Biochemist: The target is a bacterial core-binding (CB) domain-containing protein: MNERTLKEYHLEWEDFNIYAKHILNKNIKEIEEEDIILYSEVLELMGFSKRSIRTKLTRIRNIMKEQRS

The starting antibody Fv is: VH: EVQLLESGPGLVKPSQTLSLTCTVSGGSVSGRRIAWSWIRQHPGKGLEWIGYITYKGSPKYNPSLKSRVAMSVDTSKNQFSLTLSSVTAADTAVYYCARNDLLLPKIDIWGQGTLVTVSS VL: DIQMTQSPSSLSASVGDRVTIACRASQSVFSVLNWYQQKPGKAPKLLIYAASNLQSGVPSRFSGSGSGTDFTLTISSVRPEDFATYFCQQAGFSPYTFGQGTKVDIK

Computed backbone of the complex, before any changes:
């Protein structure tokens, strides 16, 4: 995986954590699926395609799953 | 420090097109979670959001103005622009450009505003 | 469109008073509600975002609370520089909409 792709994934995760803290007022272990769906609307407003949003949410879900196990 | 400055004609005749440009200094117009907003304030009244545009060129417009409004971004000049067609006296207002954080939805930096008067 | 209604439309306060301004949305905007201050001849300035988060550089005497439809801006001890008009604004739904404003006069 190249350096640019790793930087993008880090920024995506960082943005989700900022959103969870300031907008949802939740720590990562408290995040529910409906919170992730709500975040998809934010990504839509930022101008990402539906395909790109799906990929980003999948990465977020996978990190969440890993941290809860 | 990011600063925004509106520019354009202060007087526009009815039925003409109002054109405004916002110059961004102290920062880049290209921000991954940033949209660039236009807001207007009618004399002695409250604020009306006109719309915003992302640096990728994805706009969102107030439905009340959607048929008459267009926005664009020029990354090479670090500017974004507003056009409003077929103006009437009801479009007389102070027009603000502003920075809109889409992640923490807020309008956190405003230009100084420019008065546009629509008059014969 | 979501209508934002502020009360009161204007008020007068003495330096040191606690000032409370209410904002009501015509439907739930969850917690996505911002507050702005506007002084005469100047652009609005963001004070509070997401109902209760203080914007960087804003004095701690400003605070916000509420969720859903009912929101409050509080100035704990009013200073002469707080003479201004205050606007609430929802950012939960397009189009963004603003309250009509509350003018605070300092005696």
């Amino acid at each position: 995986m190249n350096e640019r792709t790793l930087k993008e994934y880090h920024l995506e995760w960082e943005d989700f954590n900022i959103y969870a803290k300031h907008i949802l007022n939740k720590n990562i272990k408290e995040i529910e699926e409906e919170d992730i769906i709500l975040y998809s609307e934010v990504l839509e407003l930022m101008g990402f395609s539906k395909r790109s949003i799906r990929t980003k949410l999948t990465r977020i879900r996978n990190i969440m799953k890993e941290q809860r196990s | 420090e990011v600063q925004l400055l509106e520019s354009g004609p202060g007087l526009v005749k009815p039925s003409q097109t109002l054109s405004l440009t916002c110059t961004v200094s102290g920062g880049s117009v290209s921000g991954r979670r940033i949209a660039w907003s236009w807001i207007r304030q009618h004399p002695g009244k409250g604020l009306e959001w006109i719309g915003y545009i992302t640096y990728k060129g994805s706009p969102k417009y107030n439905p009340s103005l959607k048929s008459r409004v267009a926005m664009s971004v020029d990354t090479s000049k670090n500017q974004f622009s507003l056009t409003l067609s077929s103006v009437t006296a009801a479009d007389t207002a102070v027009y603000y450009c502003a920075r809109n954080d889409l992640l923490l939805p807020k309008i956190d930096i405003w230009g100084q505003g420019t008065l546009v008067t629509v008059s014969s | 469109d979501i209508q934002m209604t502020q009360s009161p439309s204007s008020l007068s306060a003495s330096v040191g008073d606690r000032v409370t301004i209410a904002c009501r949305a015509s439907q739930s905007v969850f917690s996505v509600l911002n507050w702005y201050q506007q002084k005469p001849g100047k652009a609005p300035k963001l004070l509070i975002y997401a109902a209760s988060n203080l914007q960087s550089g804003v004095p701690s005497r400003f605070s916000g609370s509420g969720s859903g439809t009912d929101f409050t801006l509080t100035i704990s001890s009013v200073r002469p520089e707080d003479f201004a008009t205050y606007f609430c604004q929802q950012a939960g739904f397009s189009p963004y909409t603003f309250g009509q404003g509350t003018k605070v006069d300092i005696k």

How does it sit?

Structural biologist: All structures and binding changes here are predicted, not measured. Numbering is sequential along each chain; antibody residues carry VH or VL, and the rest are the target's. In CDR-H3, VH Leu102, Leu103, Leu104 and Pro105 lie across a helical surface including Ile18, Tyr19, His22, Ile23 and Met46. VH Arg32 forms a salt bridge with Asp15, and VL Asn53 hydrogen-bonds to the His22 backbone.

Biochemist: VH Ser58 grazes Gly47, while VH Leu103 nestles against Asp15, Ile18, Tyr19 and Met46. How do you rate VH Ser58→Ala/Leu103→Tyr?

Structural biologist: Very harmful, most likely. No reliable pose emerges. Tyrosine may be too bulky for leucine's niche, though the edits aren't separated.

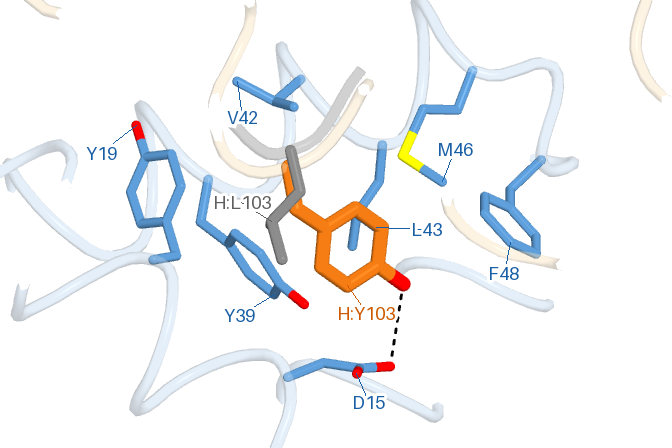
VH Leu103→Tyr near Tyr19 and Met46, with the old side chain gray, the new orange and target residues blue. In every panel, a dashed line is a polar contact in that particular model; only those that persist from model to model count as bonds in the text.

Biochemist: VH Tyr52 brushes Leu45, and framework residue VL Tyr49 brushes His22. How does VH Tyr52→Phe/VL Tyr49→Phe fare?

Structural biologist: Better in the prediction, becoming the baseline. Both rings lose their hydroxyl and neither keeps a steady contact, so the contacts don't explain the gain.

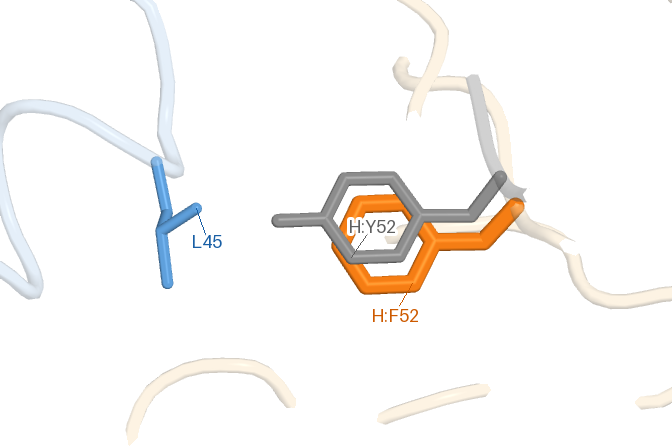
VH Tyr52→Phe beside Leu45.

Biochemist: Would VH Ser30→Asn/Leu103→Lys loosen the hold? The serine has no stable contact; the leucine occupies its niche.

Structural biologist: Yes, the predicted hold loosens sharply, with no convincing pose. Burying a charge among largely nonpolar neighbours is plausibly costly, even near Asp15.

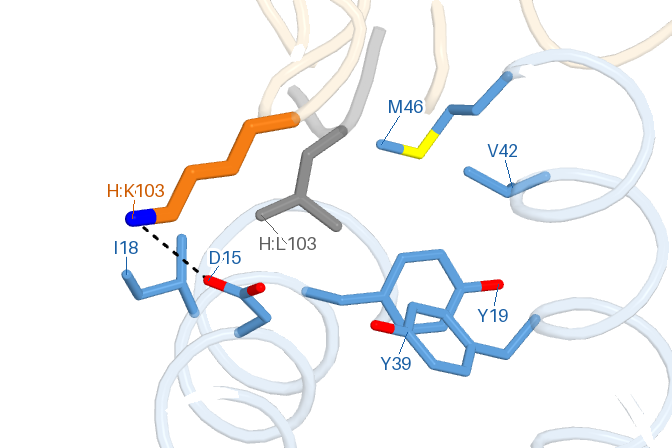
VH Leu103→Lys near Asp15, Ile18 and Met46.

Biochemist: In CDR-H1, VH Arg32 meets Leu11 and Asp15; VL Phe49 has no steady partner. Rate VH Arg32→Trp/VL Phe49→Tyr.

Structural biologist: Strongly harmful, by prediction, and the placement becomes uncertain. The tyrosine merely restores a starting residue, so I suspect tryptophan, which adds bulk and cannot form the salt bridge.

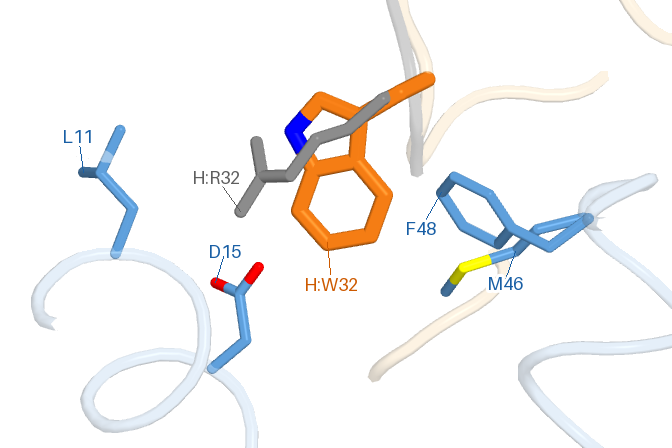
VH Arg32→Trp near Leu11 and Asp15.

Biochemist: How does VH Arg32→His/Pro105→Leu compare? It replaces that same arginine and a proline skimming Ile23.

Structural biologist: It is predicted to fare better, and both edits stay. Histidine hydrogen-bonds to Asp15, and leucine lightly touches Leu45. A compact polar ring apparently can replace arginine, while removing proline may relax CDR-H3; either could contribute.

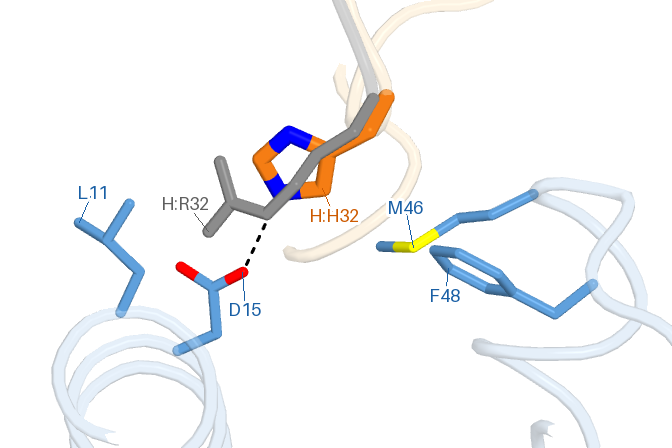
VH Arg32→His near Asp15, Met46 and Phe48.

Biochemist: VH Leu102 rests on Leu45 and Met46, and VH Leu103 now also reaches Tyr39. Would VH Leu102→Lys/Leu103→Ile weaken binding?

Structural biologist: Yes, predicted binding falls steeply, leaving no trustworthy pose. Charge on a greasy patch could be responsible, as could isoleucine's branching close to the backbone.

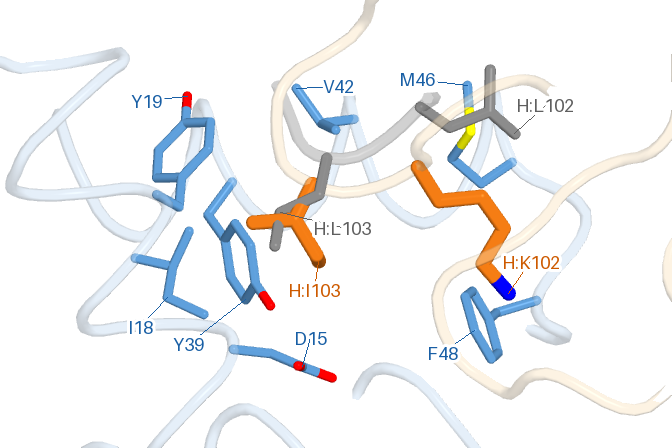
VH Leu102→Lys/Leu103→Ile near Ile18, Tyr19 and Met46.

Biochemist: VH Thr54 in CDR-H2 grazes Leu45 and Met46; VL Ser31 in CDR-L1 holds nothing steadily. Your rating of VH Thr54→Asn/VL Ser31→Thr?

Structural biologist: Beneficial, most likely, and it becomes the baseline. VH Asn54, VL Thr31 and the unchanged VH Lys56 hydrogen-bond to the backbones of Leu45, Ile23 and Gly47, respectively. These seem to outweigh the loss of VH His32's bond to Asp15.

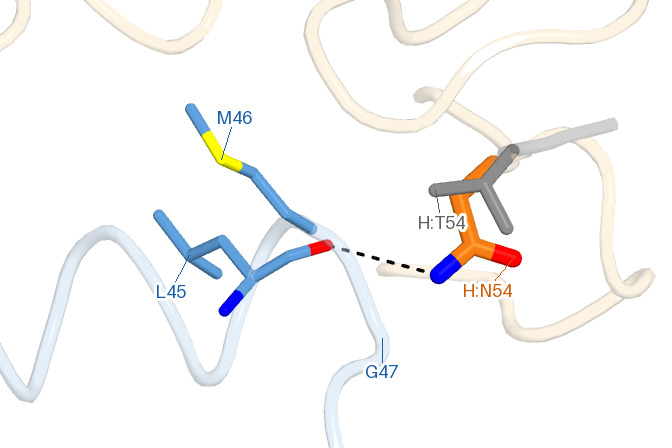
VH Thr54→Asn beside Leu45, Met46 and Gly47.

Biochemist: VH Lys56→Asp/VL Thr31→Asn changes those partners of Gly47 and Ile23. How does it fare?

Structural biologist: Worse, as modelled. Asparagine keeps the Ile23 bond, but aspartate only skims Gly47. Shorter and unable to donate a hydrogen bond, its side chain probably cannot do lysine's job.

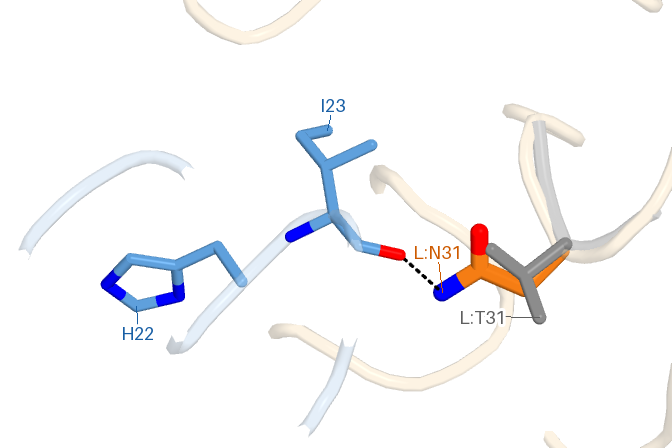
VL Thr31→Asn beside His22 and Ile23.

Biochemist: VH Arg33 lightly touches Asp15 and Met46, both also contacted by VH Leu103. Would VH Arg33→Tyr/Leu103→Arg loosen the grip?

Structural biologist: Yes, I'd expect a severe loosening; no dependable pose remains. Arginine's size and charge probably suit the leucine niche poorly, though tyrosine may share the blame.

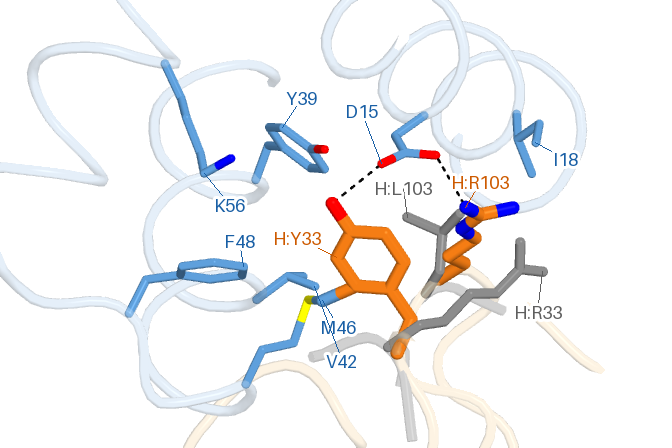
VH Arg33→Tyr/Leu103→Arg near Asp15, Ile18 and Met46.

Biochemist: VH Leu104 lies against Ile18, His22 and Ile23, and VL Ala50 in CDR-L2 brushes the latter two. Rate VH Leu104→Met/VL Ala50→Lys.

Structural biologist: Very harmful, the prediction suggests, with no clear binding arrangement. Lysine may crowd a tight spot, or flexible methionine may fit less snugly than leucine.

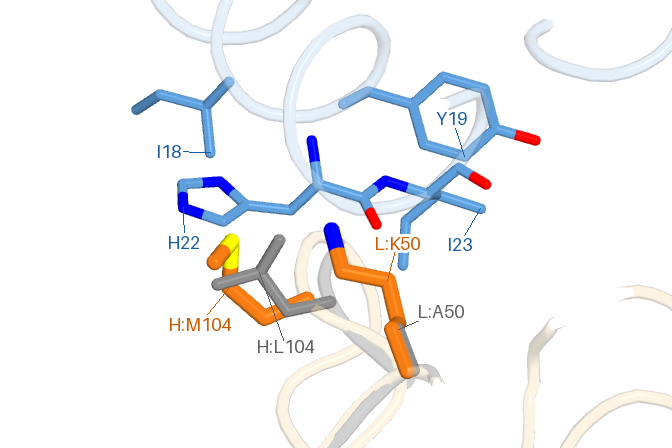
VH Leu104→Met/VL Ala50→Lys laid onto the earlier design's pose, near Ile18, His22 and Ile23.

Biochemist: VH Leu102 covers Leu45 and Met46, and VL Phe49 now leans on His22. How does VH Leu102→Asn/VL Phe49→Tyr compare with the baseline?

Structural biologist: Its computed binding is worse. Asparagine hydrogen-bonds to the Leu45 backbone and tyrosine to His22, but leucine's Met46 packing disappears, as do the bonds from VH Asn54 and Lys56. The new bonds apparently don't repay those losses.

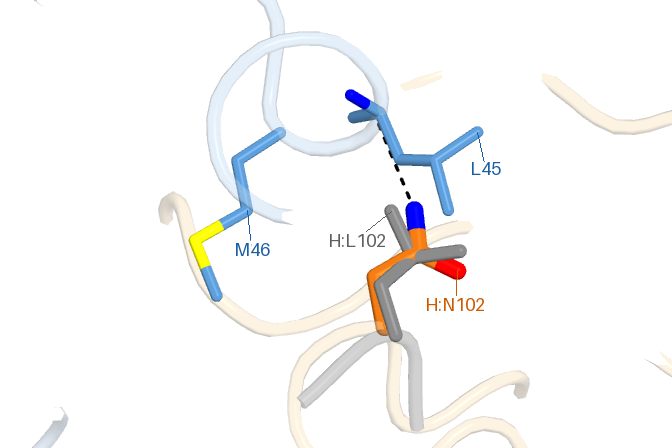
VH Leu102→Asn beside Leu45 and Met46.

Biochemist: VH Arg33 still only grazes Asp15 and Met46, and VH Ile34 lacks a steady contact. Would VH Arg33→Lys/Ile34→Glu loosen the hold?

Structural biologist: No, the modelled hold tightens, and both carry forward. Lysine forms a salt bridge with Asp15 and lies against Met46, perhaps because its shorter reach positions the charge better. Glutamate finds no stable target partner, so its contribution is unclear.

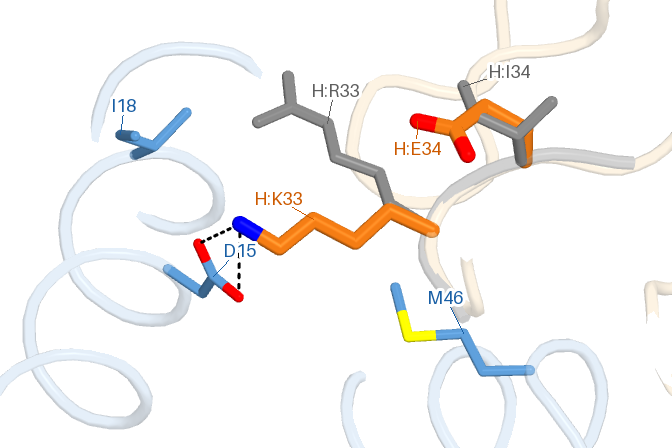
VH Arg33→Lys/Ile34→Glu near Asp15, Ile18 and Met46.

Biochemist: VH His32 now rests on Met46 and Phe48, and VL Phe49 on His22. Rate VH His32→Phe/VL Phe49→Tyr.

Structural biologist: Neutral, most likely, so the baseline stands. Both new rings keep the same partners, suggesting that ring packing matters more here than polar atoms.

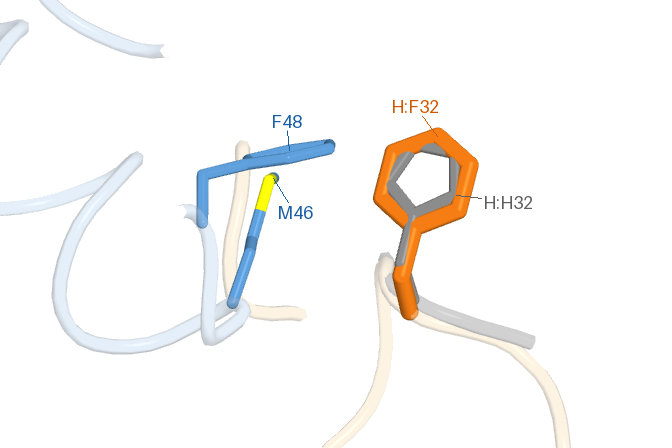
VH His32→Phe beside Met46 and Phe48.

Biochemist: With VH Leu105 now against Ile23 and VL Phe49 against His22, how does VH Leu105→Val/VL Phe49→Met fare?

Structural biologist: Worse, by prediction. Both keep their partners, but VL Asn53 loses its hydrogen bond and packing with His22. The altered shapes may shift that neighbour out of position.

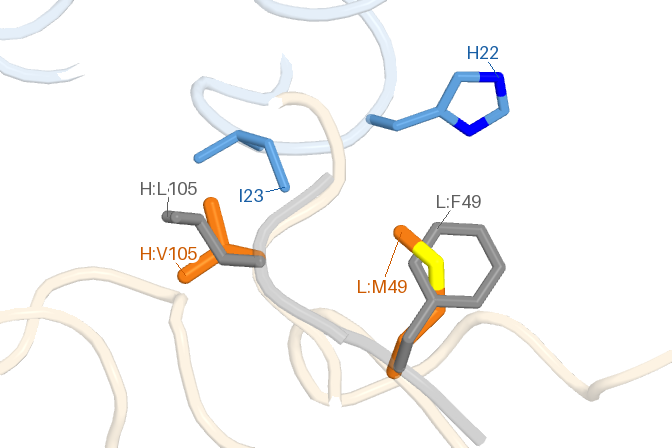
VH Leu105→Val/VL Phe49→Met beside His22 and Ile23.

Biochemist: Neither VH Lys106 in CDR-H3 nor VL Gly92 in CDR-L3 steadily touches the target. Would VH Lys106→Arg/VL Gly92→Asn weaken the hold?

Structural biologist: No, it is expected to tighten, giving a new baseline. Neither new residue makes steady contact, but VL Phe30 now settles against Ile23 and Leu24, possibly through an indirect loop adjustment.

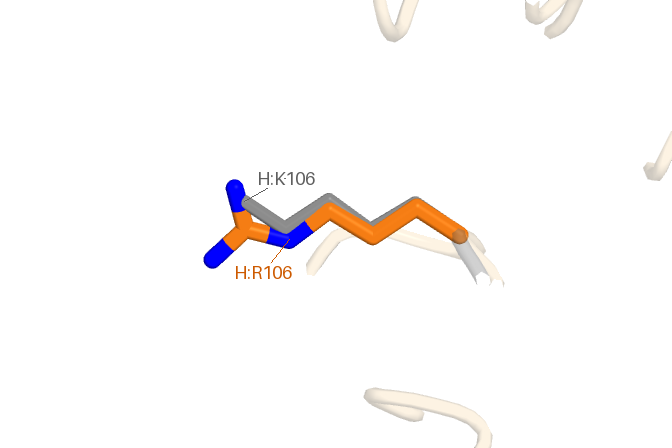
VH Lys106→Arg, with no target residue close enough to draw.

Biochemist: Which design is best overall?

Structural biologist: That one, with a confident interface and far better predicted binding than the start. It carries VH Arg32→His/Arg33→Lys/Ile34→Glu/Tyr52→Phe/Thr54→Asn/Pro105→Leu/Lys106→Arg and VL Ser31→Thr/Tyr49→Phe/Gly92→Asn.

Its sequence is: VH: EVQLLESGPGLVKPSQTLSLTCTVSGGSVSGHKEAWSWIRQHPGKGLEWIGFINYKGSPKYNPSLKSRVAMSVDTSKNQFSLTLSSVTAADTAVYYCARNDLLLLRIDIWGQGTLVTVSS VL: DIQMTQSPSSLSASVGDRVTIACRASQSVFTVLNWYQQKPGKAPKLLIFAASNLQSGVPSRFSGSGSGTDFTLTISSVRPEDFATYFCQQANFSPYTFGQGTKVDIK

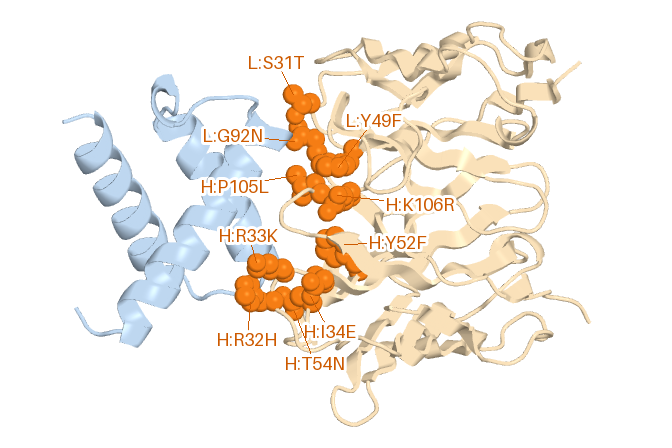
The final complex, with the target pale blue, the binder pale orange and side chains changed from the start as orange spheres.

Biochemist: What does this target want from a binder?

Structural biologist: The predictions favor a nonpolar centre, with VH Leu102, Leu103 and Leu104 covering Ile18, His22, Leu45 and Met46. Around it they favor modest rings: VH His32 against Met46 and Phe48, VH Phe52 against Leu45, VL Phe49 against His22, and VL Phe30 against Ile23 and Leu24. Polar side chains secure the rim, with VH Lys33 pairing with Asp15, and VH Asn54, VH Lys56, VL Thr31 and VL Asn53 hydrogen-bonding to the target's backbone.

Because the edits come in pairs, individual blame is inferred. Still, the predictions argue against replacing VH Leu103, putting polar or charged residues at VH 102, tryptophan at VH 32 or aspartate at VH 56, and disturbing the fit around VH Leu104 and VL Ala50.